The surface this nanobody covers on inosine-5'-monophosphate dehydrogenase from Sulfuracidifex has three parts: a short strand with its flanking loops, one face of a helix, and a polar turn following a second strand. All structures and binding effects described here are computed, and none has been measured.

Target sequence: MIQEKIKKIITRPMVTVTQGTSLLNAVKLMASQGIGSVIIVDNQGKPIGIFTERDLLMAIARGESTNTSIEKIATIGKLITVNEEDSVGKAAKLMHEHNIRHLVVVNQEGAAVGVISIRDIISEKHLLSAISSEPGDEWVGGD

Starting nanobody: QVQLVESGGGLVQPGRSLRLSCAASGYFIDLQLMAWYRQAPGKQRELVASIISVGSAYYADSVKGRFTISRDNGKNTVYLQMNSLKPEDTAVYYCNVGAGRYWGQGTQVTVSS

Predicted structure:
Amino acid sequence: MIQEKIKKIITRPMVTVTQGTSLLNAVKLMASQGIGSVIIVDNQGKPIGIFTERDLLMAIARGESTNTSIEKIATIGKLITVNEEDSVGKAAKLMHEHNIRHLVVVNQEGAAVGVISIRDIISEKHLLSAISSEPGDEWVGGD
Amino acid sequence: QVQLVESGGGLVQPGRSLRLSCAASGYFIDLQLMAWYRQAPGKQRELVASIISVGSAYYADSVKGRFTISRDNGKNTVYLQMNSLKPEDTAVYYCNVGAGRYWGQGTQVTVSS
């Protein structure tokens, strides 16, 4: 797992919106897809930010118009990315160092190709393997 | 669940025009970046043109002034008008939606005497 390339563990399709997308339309997309965040891209497909449920909460609290473009609400310029060819171990290190739970995955051209989370790193397959190999009746110590 | 169907490719003489179409099906496509990429034999795939929902477009330097990208959100379709075609434009052209999320299977464009 730690040596595995990130592109092999991406389990969710990336959901993006373009810069200029209104708050209302971004929220409608998030609700319709059942997701807590979307990646903001420029007209070349490069990730420039991320818009989250927390950003929505803060925007509502500040009284922002639903017509405001989301890049004016979201935190831009602090986007942490990894390359799809990088190792899962590198992704885990970056999440720890920056105290974040999600990374945007980019290709060689810098275009966003996915998102990984700490849950993706702690794979459901690894958990199922641990459960199925749980020692039970194979050892009877009598001690 | 999102499908992209490209059409309009073919063999044409230099200086002629082609119009590529990409019909997309899926939810909220109108909020997505729509793009055309191309890949010539032995070369890496390159971005040719892209367009966001509010009409802002990007063009690679090699095609500026000759190619025009447009979109019809009512039909979930993106177009690439290719004028003044050159042999260097020969490639497989791929439709892309969602900043790399969805790809078509490609349509061949061949510019040759």

Numbering runs sequentially along each chain rather than by an antibody scheme, and residues are the binder's unless marked as the target's. Initially, Phe28 and Leu31 of CDR1 rest on the helix, and Gln32 hydrogen-bonds to target Thr16. Leu33, Leu47, Ser50, Ile52 and Tyr58 surround the turn at target Asn43 and Gln44. In CDR3, Ala99 meets target Val41, and Arg101 reaches target Pro13 and Met14. Each variant is compared with its parent sequence, the best design so far.

## Variant 1

Phe28Leu with Ser56Tyr is expected to give a much weaker binder. In the parent sequence, the Phe28 ring lies across target Lys28, Leu29 and Ser32, while Ser56 in CDR2 only grazes target Asn43. The variant cannot be placed reliably on the target. Leucine may cover the helix less well, or tyrosine may crowd the turn.

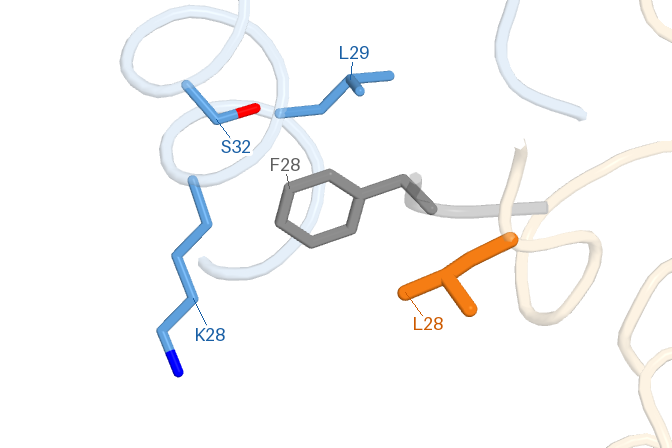
Phe28Leu overlaid on the parent pose near target Lys28, Leu29 and Ser32, with the old side chain gray, the new one orange and target residues blue. The close-ups each come from a single predicted structure, whose polar contacts are dashed; the text follows the consensus of the predictions, so the two can differ.

## Variant 2

With Ile52Gly and Ser56Asp in CDR2, computed binding goes up. Glycine gives up the isoleucine's packing against target Thr18 and Asn43, while Asp56 gains a hydrogen bond to target Gln19. Nearby, the Ser53 backbone now bonds to target Thr18, Val54 meets target Gly20, and Leu31 reaches target Thr21. Removing bulk may let the loop settle closer, though neither substitution is tested alone. Both are carried forward.

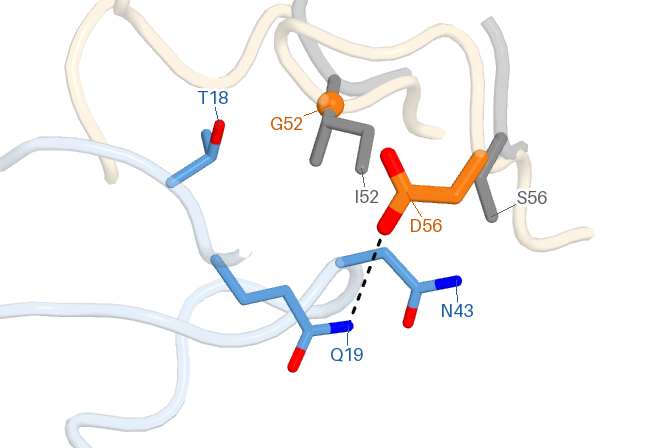
Ile52Gly and Ser56Asp beside target Thr18, Gln19 and Asn43.

## Variant 3

Ile29Val, Asp30Glu and Gln32Met in CDR1, plus Val54Lys in CDR2, are predicted to boost binding. Positions 29 and 30 make no lasting target contact before or after. Met32 brushes target Thr16 and Thr18 without glutamine's hydrogen bond, and Lys54 rests on target Gly20 as valine did. Asp56 loses its bond to target Gln19, but Phe28 regains its initial packing on the helix. A subtly reshaped CDR1 could be responsible. All four substitutions join the parent sequence.

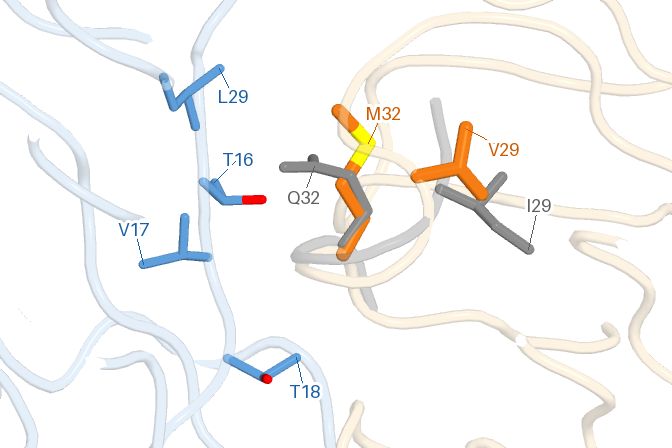
Gln32Met and Ile29Val with target Thr16, Val17, Thr18 and Leu29.

## Variant 4

The calculation strongly disfavors Leu31Phe, Leu33Ile, Gly100Val and Arg101Ala together. In the parent sequence, Leu31 nestles among target Val17, Thr21, Asn25 and Leu29 and pairs its backbone with that of target Thr18. Leu33 lies against target Thr18 and Asn43, Arg101 meets target Pro13, and Gly100 has no regular partner. No dependable arrangement emerges for the variant; a rigid ring may fit poorly in the Leu31 niche.

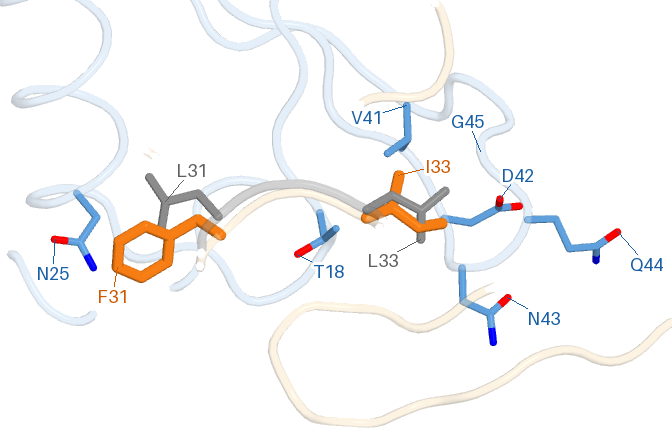
Leu31Phe and Leu33Ile overlaid on the parent pose near target Thr18, Asn25 and Asn43.

## Variant 5

Computed binding goes down sharply with Gly52Tyr, Ser53Thr, Tyr58Leu and Arg101Gly. These alter Ser53, which bonds to target Thr18 through both backbone and side chain, the Tyr58 ring over target Asn43 and Gln44, and Arg101 at target Pro13. They also put a large ring where glycine skims target Thr18. Without a trustworthy model of the complex, the causes cannot be separated.

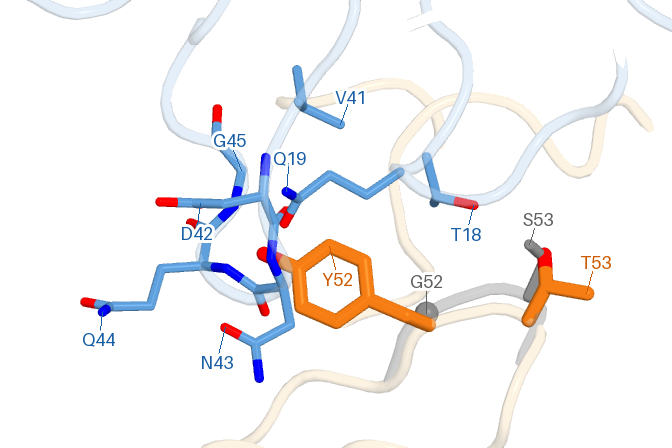
Ser53Thr and Gly52Tyr overlaid on the parent pose near target Thr18, Gln19 and Asn43.

## Variant 6

With Leu31Phe, Met34Leu, Gly52Asn and Asp56Ser, the modelled interface deteriorates greatly. Of leucine's contacts, Phe31 keeps only target Asn25, and the backbone bonds from positions 31 and 53 to target Thr18 disappear. Asn52 packs against target Thr18 and, like Ser56, hydrogen-bonds to target Asn43, which Tyr58 no longer covers. Leu47 reaches target Gln44, while position 34 stays out of contact. New bonds at the turn seem a poor exchange for those along the strand.

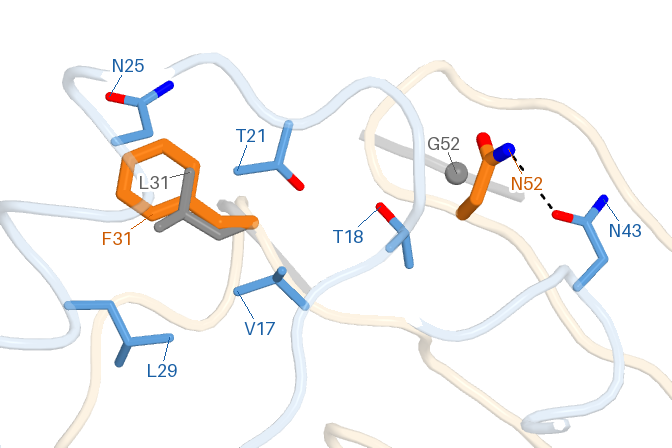
Leu31Phe and Gly52Asn among target Val17, Thr18, Thr21, Asn25, Leu29 and Asn43.

## Variant 7

Phe28His and Tyr58Asp are predicted to diminish binding substantially. His28 still lies against target Lys28 and Leu29 and hydrogen-bonds to target Ser32. Asp58 replaces ring packing with a hydrogen bond to target Gln44. Asp56 engages target Asn43, while Ala99 leaves target Thr16. Surface hydrogen bonds compete with water, so they may not repay the loss of hydrophobic cover.

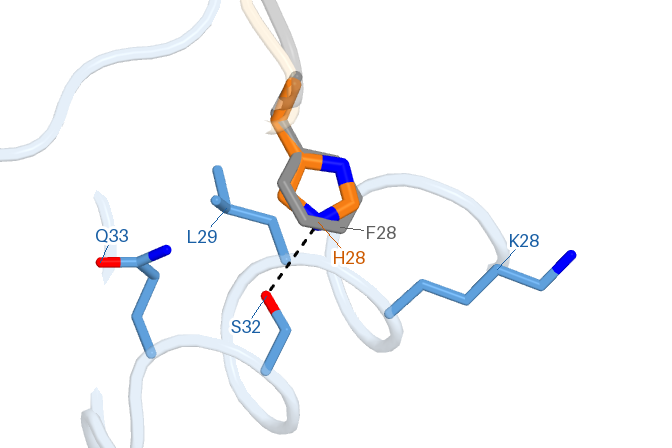
Phe28His beside target Lys28, Leu29, Ser32 and Gln33.

## Variant 8

A nanobody carrying Phe28Tyr, Ser50Gly, Tyr58Val and Arg101Phe is expected to be a far weaker binder. Glycine removes the hydroxyl with which Ser50 bonds to the backbone of target Asn43, and valine has less reach than the Tyr58 ring. Both could loosen the hold on the turn. The variant's placement is uncertain, however, and the changes facing the helix and target Pro13 may also contribute.

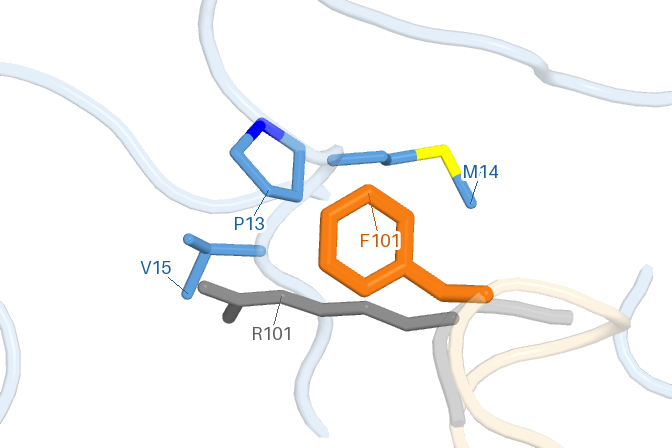
Arg101Phe overlaid on the parent pose near target Pro13, Met14 and Val15.

## Variant 9

Ser50Leu paired with Arg101Phe is heavily disfavored by the calculation. Leucine cannot reproduce serine's bond to the target Asn43 backbone, and it needs more room. Phenylalanine puts a rigid, neutral ring where flexible, charged arginine meets target Pro13. No convincing complex is predicted, and either substitution could be the cause.

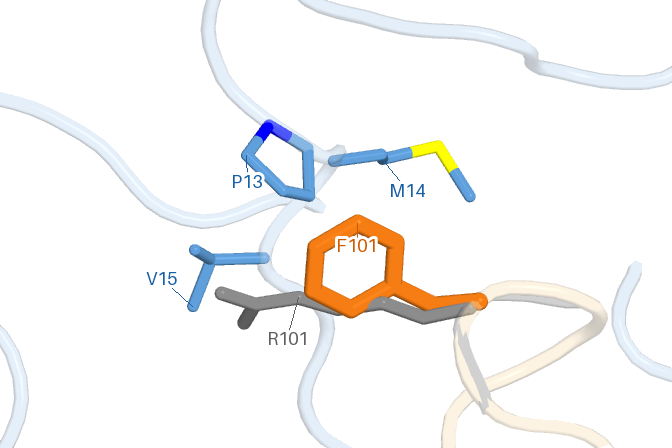
Target Pro13, Met14 and Val15 with Arg101Phe superimposed on the parent pose.

## Variant 10

Met32His, Leu33Asp, Lys54Gln and Ala57Asn send computed binding steeply down. In the parent sequence, Met32 is marginal, Lys54 meets target Gly20, and the Ala57 backbone bonds to target Asn43. Leu33 covers target Thr18 and Asn43, where a carboxylate would probably be costly to shield from water. That remains an inference, since the variant has no well-defined position on the target.

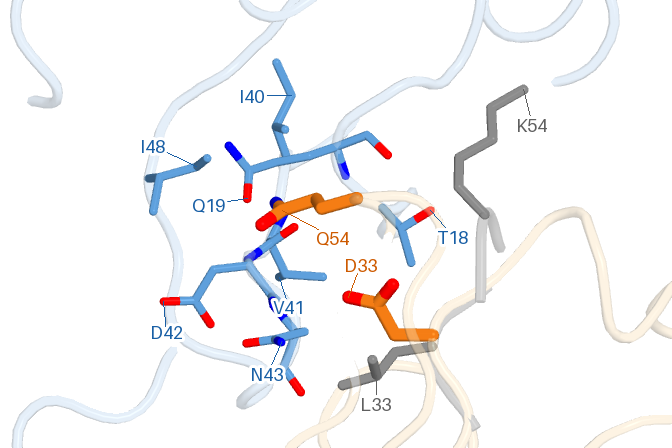
Leu33Asp and Lys54Gln overlaid on the parent pose near target Thr18, Gln19, Asp42 and Asn43.

## Variant 11

Met32Ser with Tyr58Pro is expected to make a weaker binder. Ser32 grazes target Thr16 and Thr18 as methionine did, and Pro58 still contacts target Asn43 and Gln44. Asp56 even gains a hydrogen bond to target Asn43, and Arg101 gains packing and a bond to the backbone at target Met14. These contacts do not explain the decline.

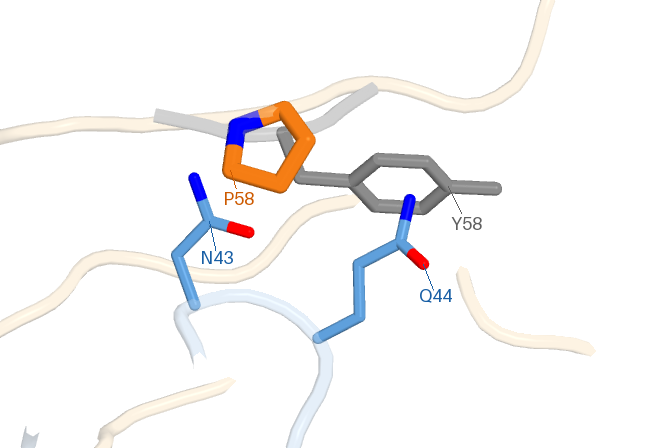
Tyr58Pro beside target Asn43 and Gln44.

## Variant 12

The modelled interface deteriorates markedly with Leu33Asp, Ser53Ala, Ala57His and Arg101Met. The nanobody sits differently: Asp33 forms a salt bridge with target Lys28, and Met101 lies on target Thr21, Asn25 and Leu29, the patch Leu31 occupies in the parent sequence. Positions 53 and 57 lose their bonds to target Thr18 and Asn43, respectively. The salt bridge thus belongs to a rearranged complex and apparently does not offset those losses.

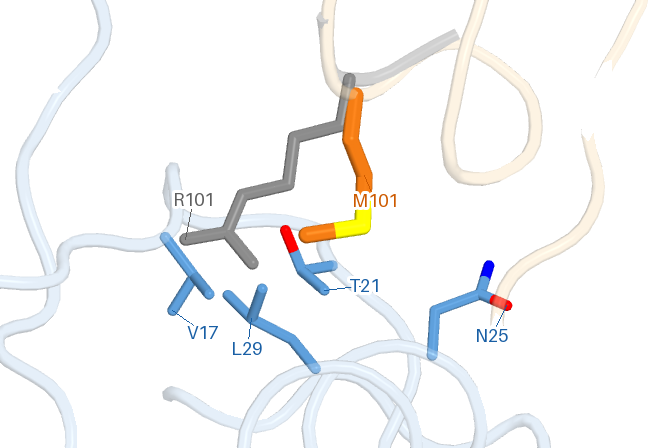
Arg101Met near target Val17, Thr21, Asn25 and Leu29, with the parent binder overlaid on the variant's pose.

## Variant 13

Lys54His and Tyr58His leave computed binding about unchanged. His58 covers target Asn43 and Gln44 as tyrosine does, suggesting that another flat ring can serve here. His54 leaves target Gly20 and only brushes target Gln19. Asp56 gains packing against target Asn43, while Ala99 loses target Val41. Neither substitution is carried forward.

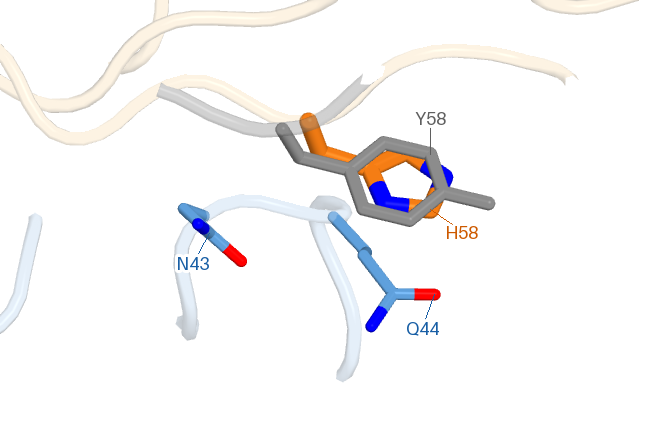
Tyr58His beside target Asn43 and Gln44.

## Variant 14

Phe28Gln, Gly52Ser, Ser53Thr and Gly98Ser are predicted to diminish binding severely. Glutamine removes the ring facing the helix. The other substitutions add bulk where the parent sequence approaches the strand, with Gly52 and Ser53 at target Thr18 and the Gly98 backbone bonded to target Thr16. Crowding is plausible, but the predicted complex is too uncertain to show it.

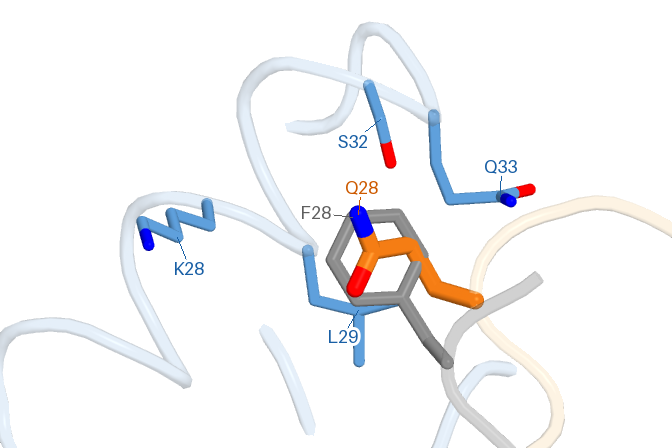
Phe28Gln with target Lys28, Leu29, Ser32 and Gln33.

## Variant 15

Gly52Tyr with Asp56Ser is strongly disfavored by the calculation. In the parent sequence, Gly52 and Asp56 make only light contact with target Thr18 and Asn43, respectively, yet the variant finds no reliable placement. Serine at 56 is compatible with the starting complex, so suspicion falls on the tyrosine, which may hold CDR2 away from the strand.

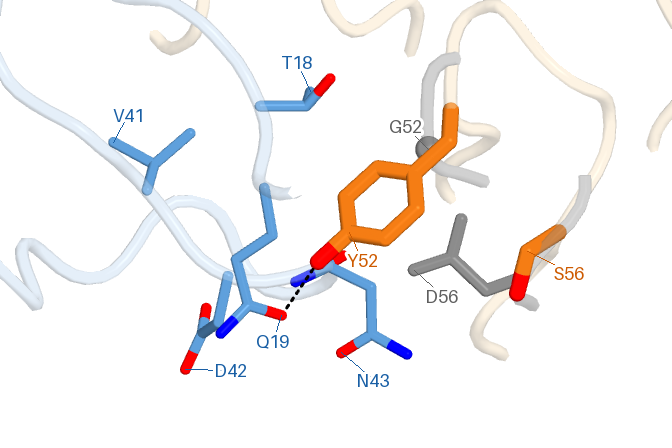
Gly52Tyr and Asp56Ser near target Thr18, Gln19 and Asn43.

## The resulting design

Variant 3 is the best overall, carrying Ile29Val, Asp30Glu, Gln32Met, Ile52Gly, Val54Lys and Ser56Asp. It is expected to be a much stronger binder than the starting nanobody, and its interface is predicted with moderate confidence.

Final sequence: QVQLVESGGGLVQPGRSLRLSCAASGYFVELMLMAWYRQAPGKQRELVASIGSKGDAYYADSVKGRFTISRDNGKNTVYLQMNSLKPEDTAVYYCNVGAGRYWGQGTQVTVSS

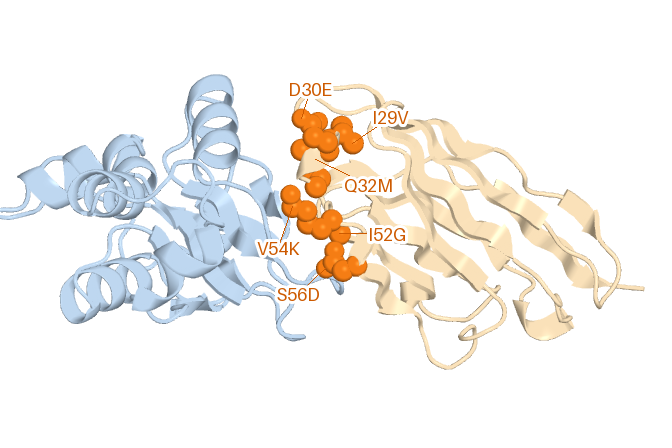
The final complex, with the target pale blue, the binder pale orange and side chains that differ from the start as orange spheres.

## What this target wants

The predictions favor a close backbone approach to the strand, with Leu31 and Ser53 bonding to target Thr18 and Gly98 to target Thr16. Glycine at 52 appears to make room for this. Packing surrounds those bonds: a nonpolar ring at 28 on the helix, leucines at 31 and 33, Ala99 against target Thr16 and Val41, and Arg101 against target Pro13. At the turn, the models favor a small hydroxyl side chain at 50, a backbone bond from Ala57, and a flat ring such as tyrosine or histidine at 58. Positions 29, 30, 32 and 54 seem to allow some variation.

The calculations argue against bulk at 50 or 52, a ring at 31, a charge at 33, and replacing Phe28, Ser53 or Arg101, although each warning comes from combined substitutions. Extra hydrogen bonds to the turn do not rescue predicted binding when the strand bonds or the surrounding packing are lost.